# Mutating a nanobody against a PcfK-like protein

Target, a PcfK-like protein or one domain of it: MNRIQKLEAEIQKLKKQESDKKKAKYQYLVGKCIHMAHTSYEKITAIVRVNSDEIGDEVVYDCIHVYFDNREDVNNSDSSIQLASYASEYVERIEKNIISQEAFDKAMDDCFAHIKKMSINE

Starting nanobody: EVQLVESGGGLVQPGGSLTLSCAASGFILGNSRLAWYRQAPGKKRELVAFIIGDRYRDYMDSVKGRFTISRDNAKNSVYLQMNSLRAEDTAVYYCAALNRELLERSWGQGTLVTVSS

In silico complex, binder last:
């Protein structure tokens, strides 16, 4: 490993150490449900890493991701429920877009019911 | 080594169209969330559009119906087709993707879109 690669590795080690300190600060986000776009509902299941830049603190997280648009006249043929790894977003944006567990559960139930209808030959 | 490179910005009249491109090198975009952000002078960077995998897309309200995000995994690239451009769309546009090895968001350098008569 050359000199530049050694310096880069040390920088990443220091960034990881700073992230580990900040992960405790953001554990309160685990279990929060967020809705940042019409078709995207997420429930955060783990904080994987915290990065900081000039915009703010960004979390890399795992989540349950529901892709479902509950607006009345929208086609939902692309609906899904996924276990997503390595989603990321700025904490400030997450906090502004927190929704209730009830709202997330409704989106998930509606999405699941829609998917089930599509898969059943009734 | 790890880079996102945007291109396709420029000057366009209201009602015009542009296609922004973002090519990744040094890592594979994969099925991760890919996004376009924009930053107008004096404003905070804001999310414009994102895509998860090859088909789950969403957009901010003000661009929905006019912009389309897409990806081409063979070219390790993400695109933003912008139609019916308005003066309010003037901004520096950035693509963003998570670098899964570093667990850091990578940003491109930005490409300027100016919508003016």
């Amino acid at each position: 490993m050359n000199r530049i690669q050694k310096l880069e590795a040390e920088i990443q080690k220091l960034k990881k150490q700073e992230s580990d300190k900040k992960k405790a600060k953001y554990q309160y986000l685990v279990g929060k449900c967020i809705h940042m776009a019409h078709t995207s509902y997420e429930k955060i299941t783990a904080i994987v890493r915290v990065n900081s830049d000039e915009i703010g603190d960004e979390v890399v997280y795992d989540c349950i991701h529901v892709y479902f648009d509950n607006r009345e006249d929208v086609n939902n043929s692309d609906s899904s429920i996924q276990l997503a790894s390595y989603a990321s977003e700025y904490v400030e944006r997450i906090e502004k877009n927190i929704i209730s567990q009830e709202a997330f559960d409704k989106a998930m139930d509606d999405c699941f019911a829609h998917i089930k209808k599509m898969s059943i030959n009734e | 080594e790890v880079q996102l490179v945007e291109s396709g910005g420029g000057l366009v009249q209201p009602g015009g169209s542009l296609t922004l491109s973002c090519a990744a090198s040094g890592f594979i975009l994969g099925n991760s969330r890919l996004a376009w952000y924009r930053q107008a002078p004096g404003k905070k960077r804001e999310l414009v559009a994102f895509i998860i995998g090859d088909r789950y897309r969403d957009y901010m309200d003000s661009v929905k119906g006019r912009f389309t995000i897409s990806r081409d995994n063979a070219k390790n690239s993400v695109y933003l087709q912008m139609n019916s451009l308005r003066a309010e769309d003037t901004a520096v546009y950035y693509c963003a993707a998570l670098n899964r090895e570093l667990l850091e968001r990578s940003w491109g350098q930005g490409t300027l879109v100016t919508v003016s008569s």

The site spans target strands, loops and a helix. The nanobody's CDR2 loop lies against target A37 to S40 and near target Y67, CDR1 reaches target E42, and CDR3 meets target R49, E58 and Y86. Its framework rests against target I55 and E89 to R93.

All structures and binding effects described here are inferred by computation, not measured. Numbering runs sequentially along each chain, and residues are the nanobody's unless marked as the target's. Each step mutates the parent, the best design so far.

## Step 1: R57S, L103Y, R105H

What comes of replacing an arginine in each of CDR2 and CDR3 while adding a tyrosine? The variant ranks worse. R57 only grazes the target, but R105 forms a salt bridge with target E58, which a shorter, mostly neutral histidine probably cannot match. The new contacts are too uncertain to confirm this.

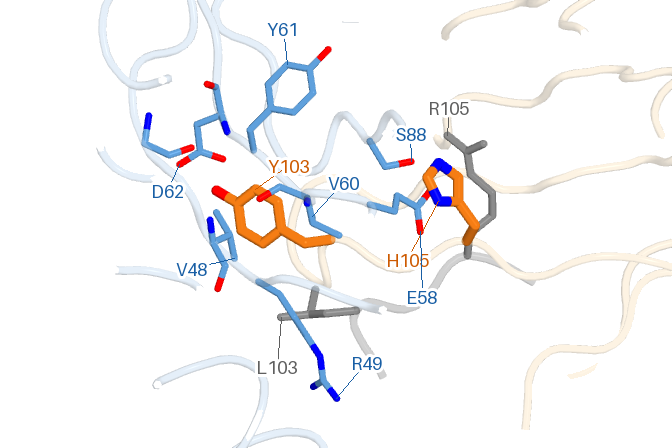
L103Y and R105H overlaid on the parent's pose near target R49 and E58, with old side chains gray, new ones orange and target residues blue. Only one of the repeated predictions is pictured each time, with dashes for its possible hydrogen bonds; the text counts only contacts that most of the models share.

## Step 2: L102G, E104L, R105M

How does CDR3 fare with a glycine and fewer charged residues? Predicted affinity falls. No reliable pose emerges, but leucine and methionine cannot keep the salt bridges from E104 to target K15 and from R105 to target E58. Glycine may also loosen the loop.

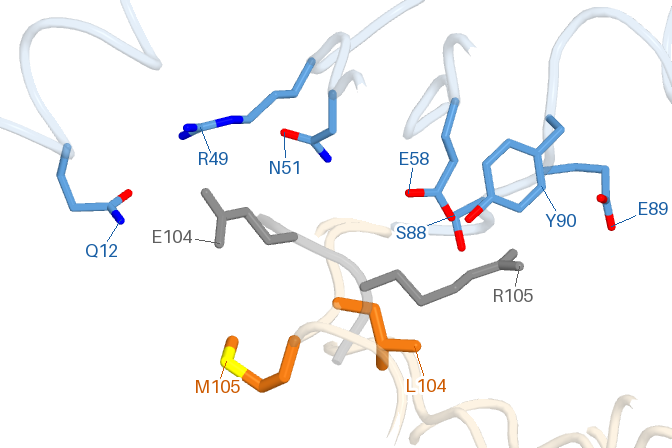
R105M and E104L overlaid near target Q12, R49 and E58.

## Step 3: R57K, R105D

What if position 57 keeps its charge while 105 reverses it? The pair is predicted to be harmful. Aspartate would face the acidic target E58, so repulsion is a plausible cause, although the variant's placement is unresolved.

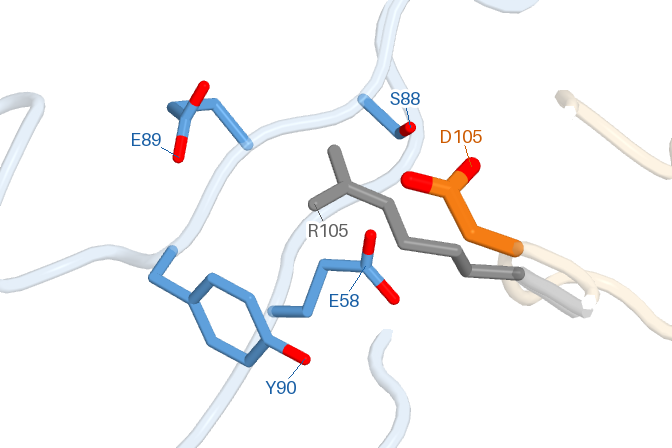
R105D overlaid beside target E58 and S88.

## Step 4: D58S, L98V, E104L, R105I

Does a CDR2 serine combine well with three aliphatic mutations in CDR3? This design ranks lower, and the starting nanobody remains the parent. D58 hydrogen-bonds to target H38 and T39, which serine may be too short to reach. Both CDR3 salt bridges also go, and without a dependable pose the causes cannot be separated.

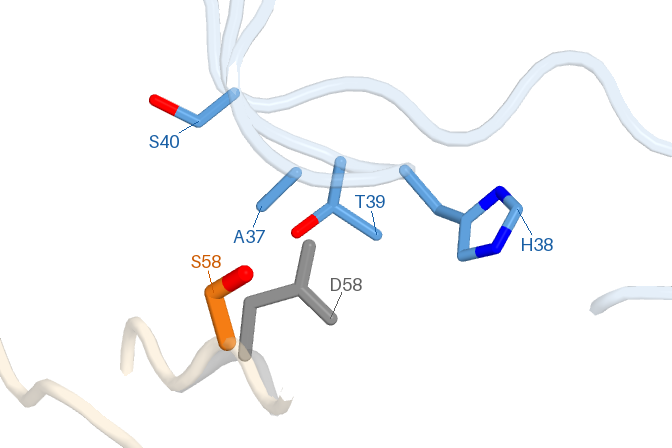
D58S overlaid on the target stretch from A37 to S40.

## Step 5: R57P, L98T, N99F

What do a CDR2 proline and a CDR3 threonine and phenylalanine bring? Predicted affinity rises, and this becomes the parent. L98 lay against target V60 and Y86, whereas T98 hydrogen-bonds to target E58 and touches target S88. N99 had no steady contact, but the backbones of F99 and R100 now bond to target R49. P57 merely brushes target T39.

L103 loses its contacts with target R49 and N51, suggesting that CDR3 has settled differently. No single mutation can be credited.

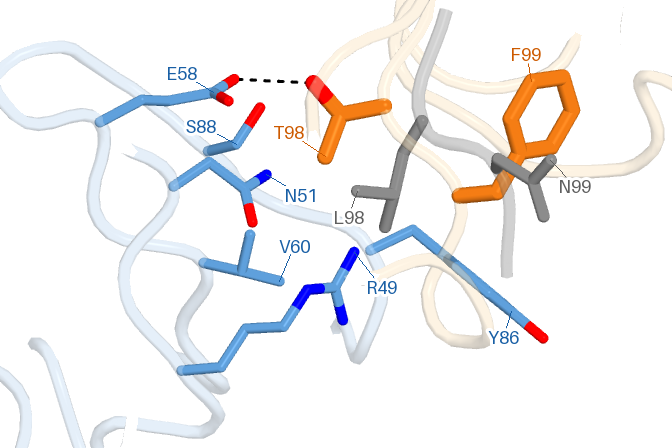
L98T and N99F among target R49, E58 and S88.

## Step 6: Y56I, E104L, R105N

Can isoleucine, leucine and asparagine stand in for a CDR2 ring and two CDR3 charges? The modelled interaction gets much weaker. Y56 rests against target H65 and Y67 and hydrogen-bonds to target Q82, and isoleucine offers neither a flat ring nor a hydroxyl. Losing the salt bridges at 104 and 105 probably adds to the cost, though the new geometry is unclear.

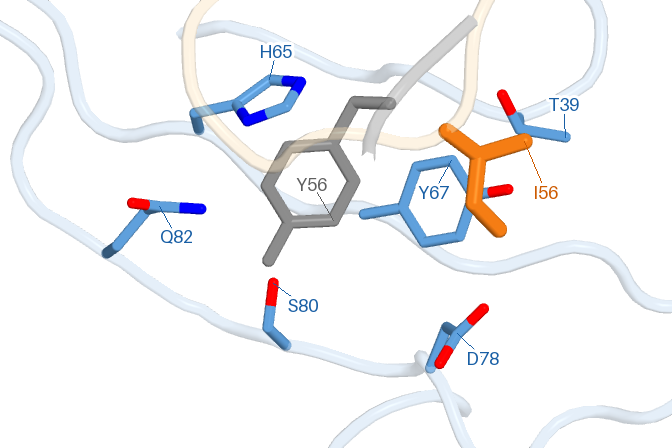
Y56I overlaid near target H65, Y67 and Q82.

## Step 7: S32Y, Y56S, F99E, E104L

What happens when CDR1 gains a tyrosine, CDR2 loses one and a CDR3 glutamate moves? The variant ranks far worse and cannot be placed reliably. Serine is unlikely to cover the surface that Y56 does, and L104 cannot pair with target K15. S32 only skims target Y86, so a bulky ring there might crowd it.

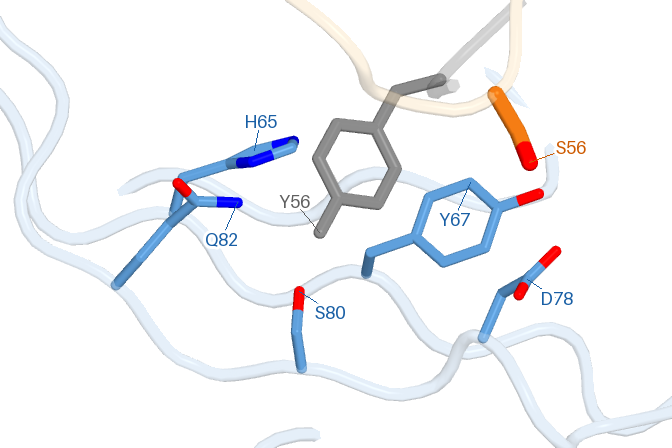
Y56S overlaid beside target Y67, S80 and Q82.

## Step 8: N31I, T98L, L102R, R105Y

How does restoring L98 work alongside a CDR1 isoleucine and a relocated CDR3 arginine? Predicted affinity falls sharply. In the parent, T98 and R105 both engage target E58. Leucine cannot supply that hydrogen bond, nor tyrosine that salt bridge, which may explain the drop, but no trustworthy structure shows it.

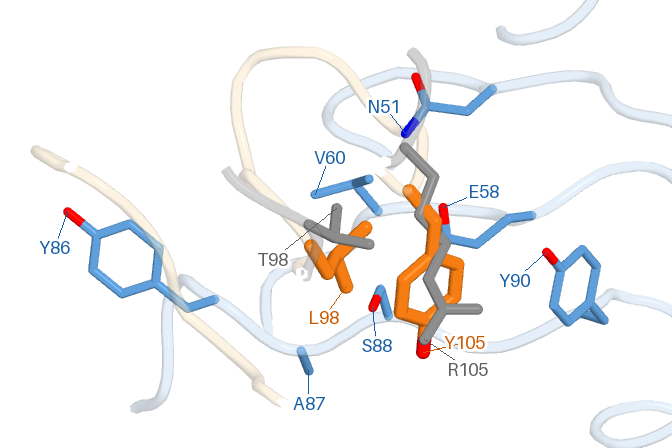
T98L and R105Y overlaid around target E58, S88 and Y90.

## Step 9: D58S, F99V, R100S, L103F

What follows from trimming three loop side chains and enlarging a fourth? The design ranks lower. R100 forms a salt bridge with target D62 and bonds to the backbone of target S85, while D58 bonds to target T39. Serines lack their charge and reach, a likely cost, though the variant's own contacts remain uncertain.

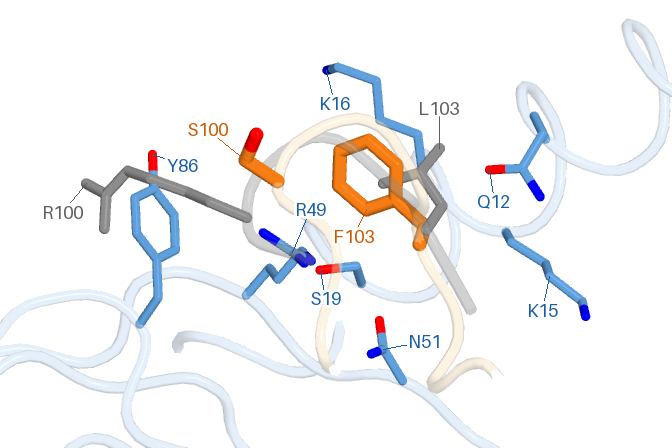
L103F and R100S near target K16, R49 and Y86.

## Step 10: Y56F, L103D, R105D

Does the site accept two CDR3 aspartates and one less CDR2 hydroxyl? The set is predicted to be very harmful. Phenylalanine cannot keep the hydrogen bond from Y56 to target Q82, and D105 may repel target E58. With the pose undetermined, it is unknown whether D103 pairs with target K16, which L103 touched.

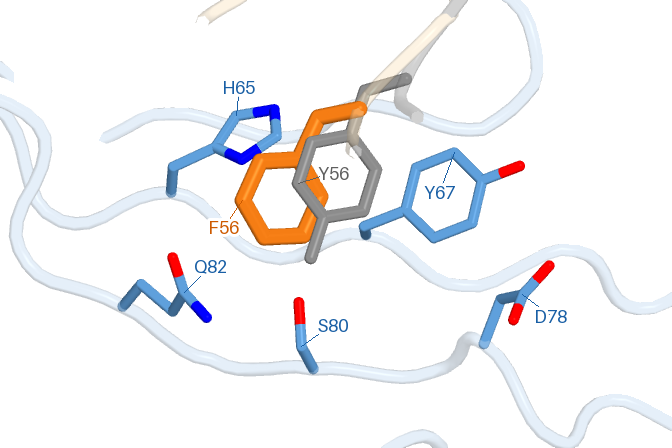
Y56F beside target H65, Y67 and Q82.

## Step 11: S32D, R33S, E101D, L102W

What if CDR1 turns acidic while CDR3 takes a shorter acid and a tryptophan? The modelled interaction weakens greatly. R33 pairs with target E42, lies against target A87 and bonds to the backbone of target S88. Serine probably gives up these contacts, though the model settles on no clear arrangement and the bulky W102 could also contribute.

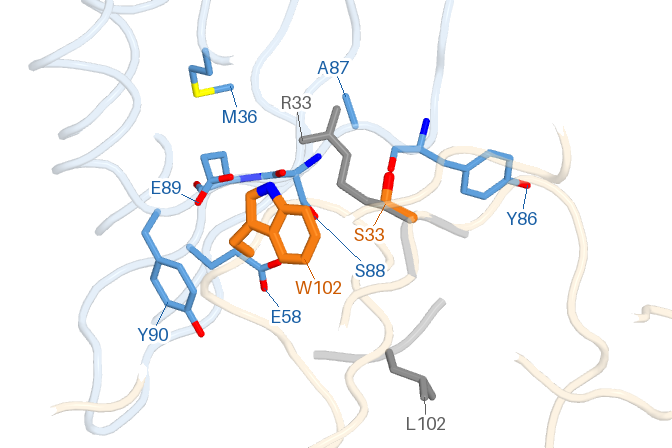
R33S and L102W overlaid near target Y86, A87 and S88.

## Step 12: T98I, L103Y

How do isoleucine and tyrosine suit CDR3? The pair ranks better and is carried forward. I98 trades the hydrogen bond to target E58 for nonpolar contact with target V60, still touching target S88. Where L103 met only target K16, the larger Y103 spreads across target K15, K16, S19 and R49.

That broader coverage may help, as may new framework links from Y37 to target E89 and from K44 to target E92, even as R45 loses contacts.

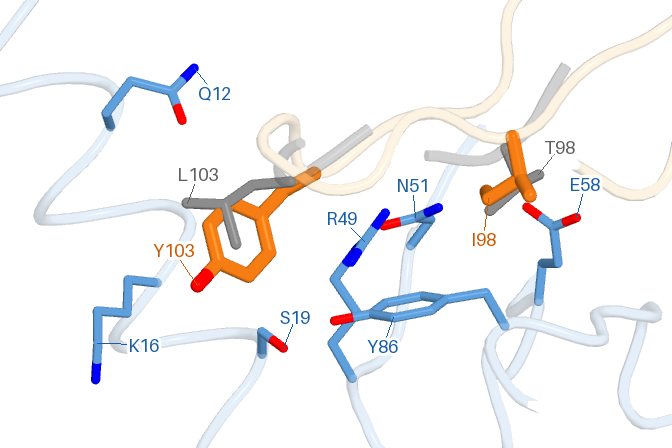
T98I and L103Y among target K16, S19, R49 and E58.

## Step 13: Y56M, D58T, I98Q, L102F

What results from methionine and threonine in CDR2 with glutamine and phenylalanine in CDR3? Predicted affinity drops steeply. The parent's D58 hydrogen-bonds to the backbone of target H38, T39 and S40, a network that suits a carboxylate and that threonine probably cannot reproduce. Methionine also removes the ring lying against target Y67. The replacement contacts cannot be read reliably.

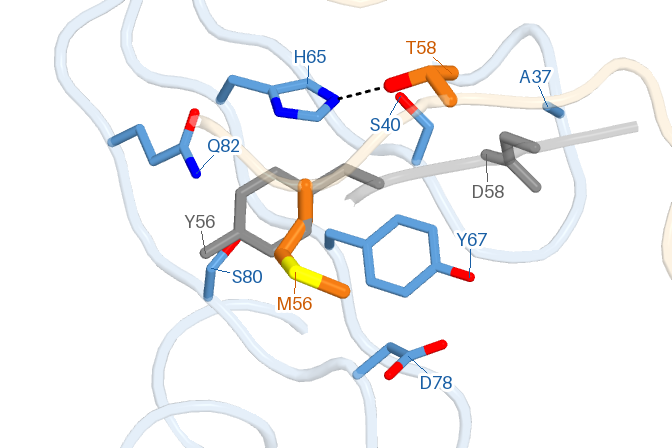
D58T and Y56M near target A37, S40 and Y67.

## Step 14: R55K, D58E, Y59M, L102I

Are mostly conservative mutations in CDR2 and CDR3 tolerated? The variant ranks far lower, with no convincing pose. R55 pairs with target D78, and the backbones of Y59 and target H38 bond to each other. Both links could survive in principle, so the contacts give no clear explanation, though glutamate may be too long for the D58 network.

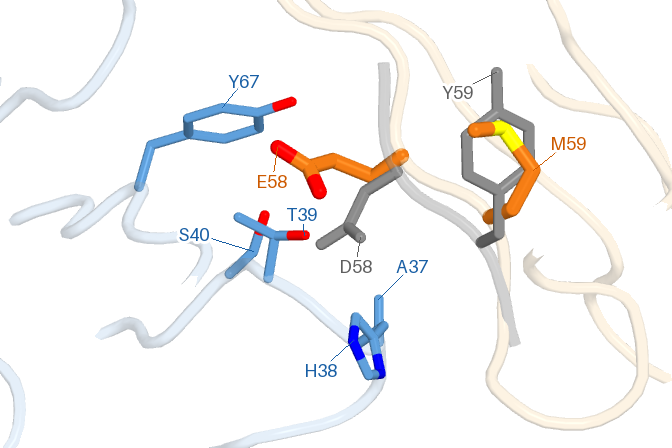
D58E and Y59M overlaid beside target H38, T39 and S40.

## Step 15: I28T, I52D, I98T, Y103D

What is the effect of four polar replacements across the three loops? Together they are predicted to be helpful, giving a new parent. T98 regains its hydrogen bond to target E58, and R33 its bond to the backbone of target S88. Position 28 makes no steady contact either way.

Other changes look unfavorable. I52 touched target H65, while D52 touches target Y86 but sits near the like-charged target E42. D103 gives up the tyrosine's broad contact, and E104 loses its salt bridge to target K15. The contacts explain this gain only in part.

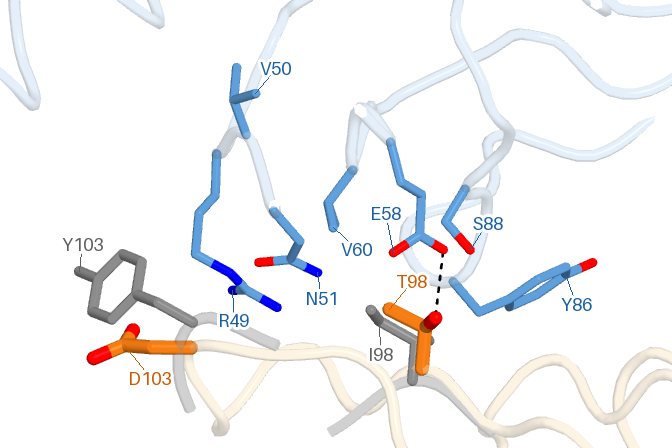
I98T and Y103D near target R49, N51 and E58.

## Step 16: Y56F, T98L, R105S

What happens when 56 and 98 lose their hydroxyls and 105 becomes serine? The modelled interaction becomes far weaker. Although the new pose is uncertain, these side chains cannot keep the hydrogen bonds to target Q82 and E58 or the salt bridge to target E58. Nonpolar I98 was accepted in step 12, so losing the threonine hydroxyl is unlikely to be the whole cause.

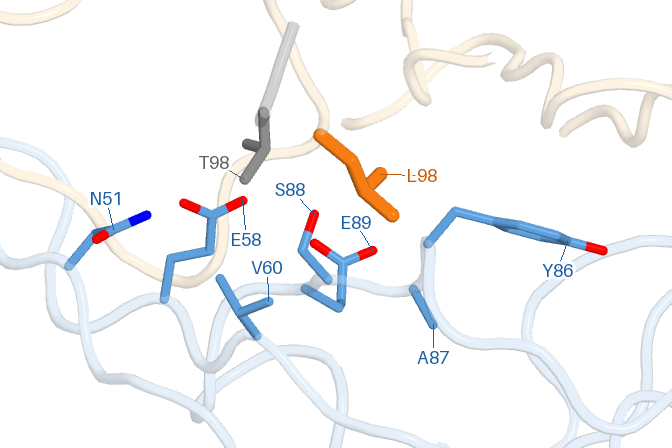
T98L overlaid near target E58, V60 and S88.

## Step 17: N31L, F50L, R100D, R105M

How does the nanobody fare with leucines in CDR1 and CDR2 and both CDR3 arginines replaced? It ranks much worse. D100 would put an acid near target D62, and M105 cannot pair with target E58. Poor charge matching is a reasonable inference, with no dependable structure to check it against.

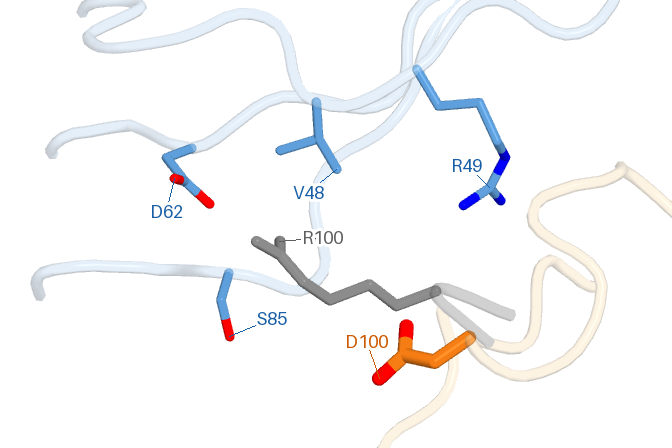
R100D overlaid among target V48, R49, D62 and S85.

## Step 18: R33Y, F50V, D103Y

What does restoring Y103 do alongside a CDR1 tyrosine and a CDR2 valine? Predicted affinity falls a long way, and the parent stays. In a shifted pose, Y33 touches target S88 but lacks the arginine's salt bridge to target E42, and V50 loses the contact that F50 made with target A37. Y103 again covers target K15, K16, S19 and R49, apparently without making up for those losses.

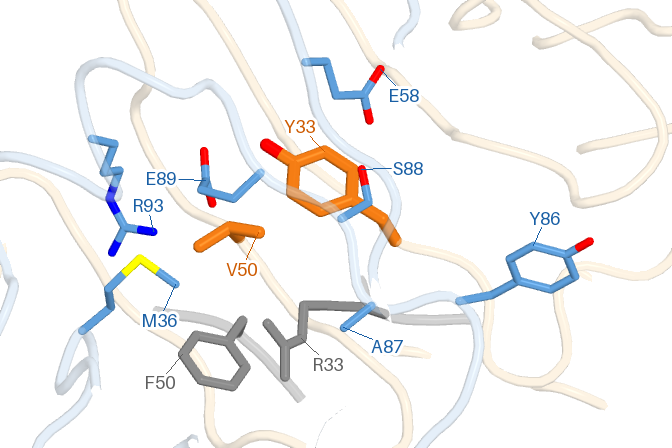
R33Y and F50V near target M36, A87 and S88.

## The final design and what the target wants

The best design comes from step 15. It carries I28T, I52D, R57P, L98T, N99F and L103D, ranks far better than the start and has a confidently predicted interface.

Final nanobody: EVQLVESGGGLVQPGGSLTLSCAASGFTLGNSRLAWYRQAPGKKRELVAFIDGDRYPDYMDSVKGRFTISRDNAKNSVYLQMNSLRAEDTAVYYCAATFRELDERSWGQGTLVTVSS

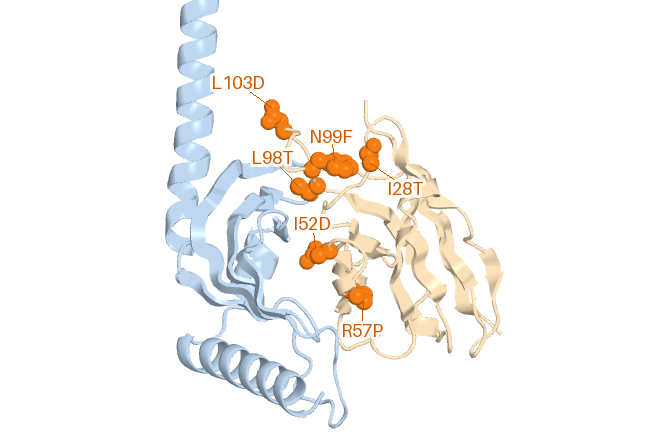
The final complex, with the target pale blue, the nanobody pale orange and side chains that differ from the start as orange spheres.

The predictions favor long, positive side chains facing the target's acids: R33 at target E42, R100 at target D62 and R105 at target E58. R55 and K44 add salt bridges to target D78 and E92. In CDR2, they favor a hydroxyl-bearing ring at 56 for target Y67 and Q82, a short carboxylate at 58 for target H38 to S40, and phenylalanine at 50 for target A37.

In CDR3, the backbone at 99, 100 and 102 holds target R49. Position 98 takes the beta-branched threonine or isoleucine in the improved designs, while 103 accommodates leucine, tyrosine or aspartate. Framework residues Y37, R45, L47 and W107 complete the interface but are never varied.

The predictions argue against neutralizing or reversing the arginines at 33, 100 and 105, and against replacing Y56 or D58 even with close relatives. Because every step combines mutations, these preferences rest on recurring patterns rather than isolated effects.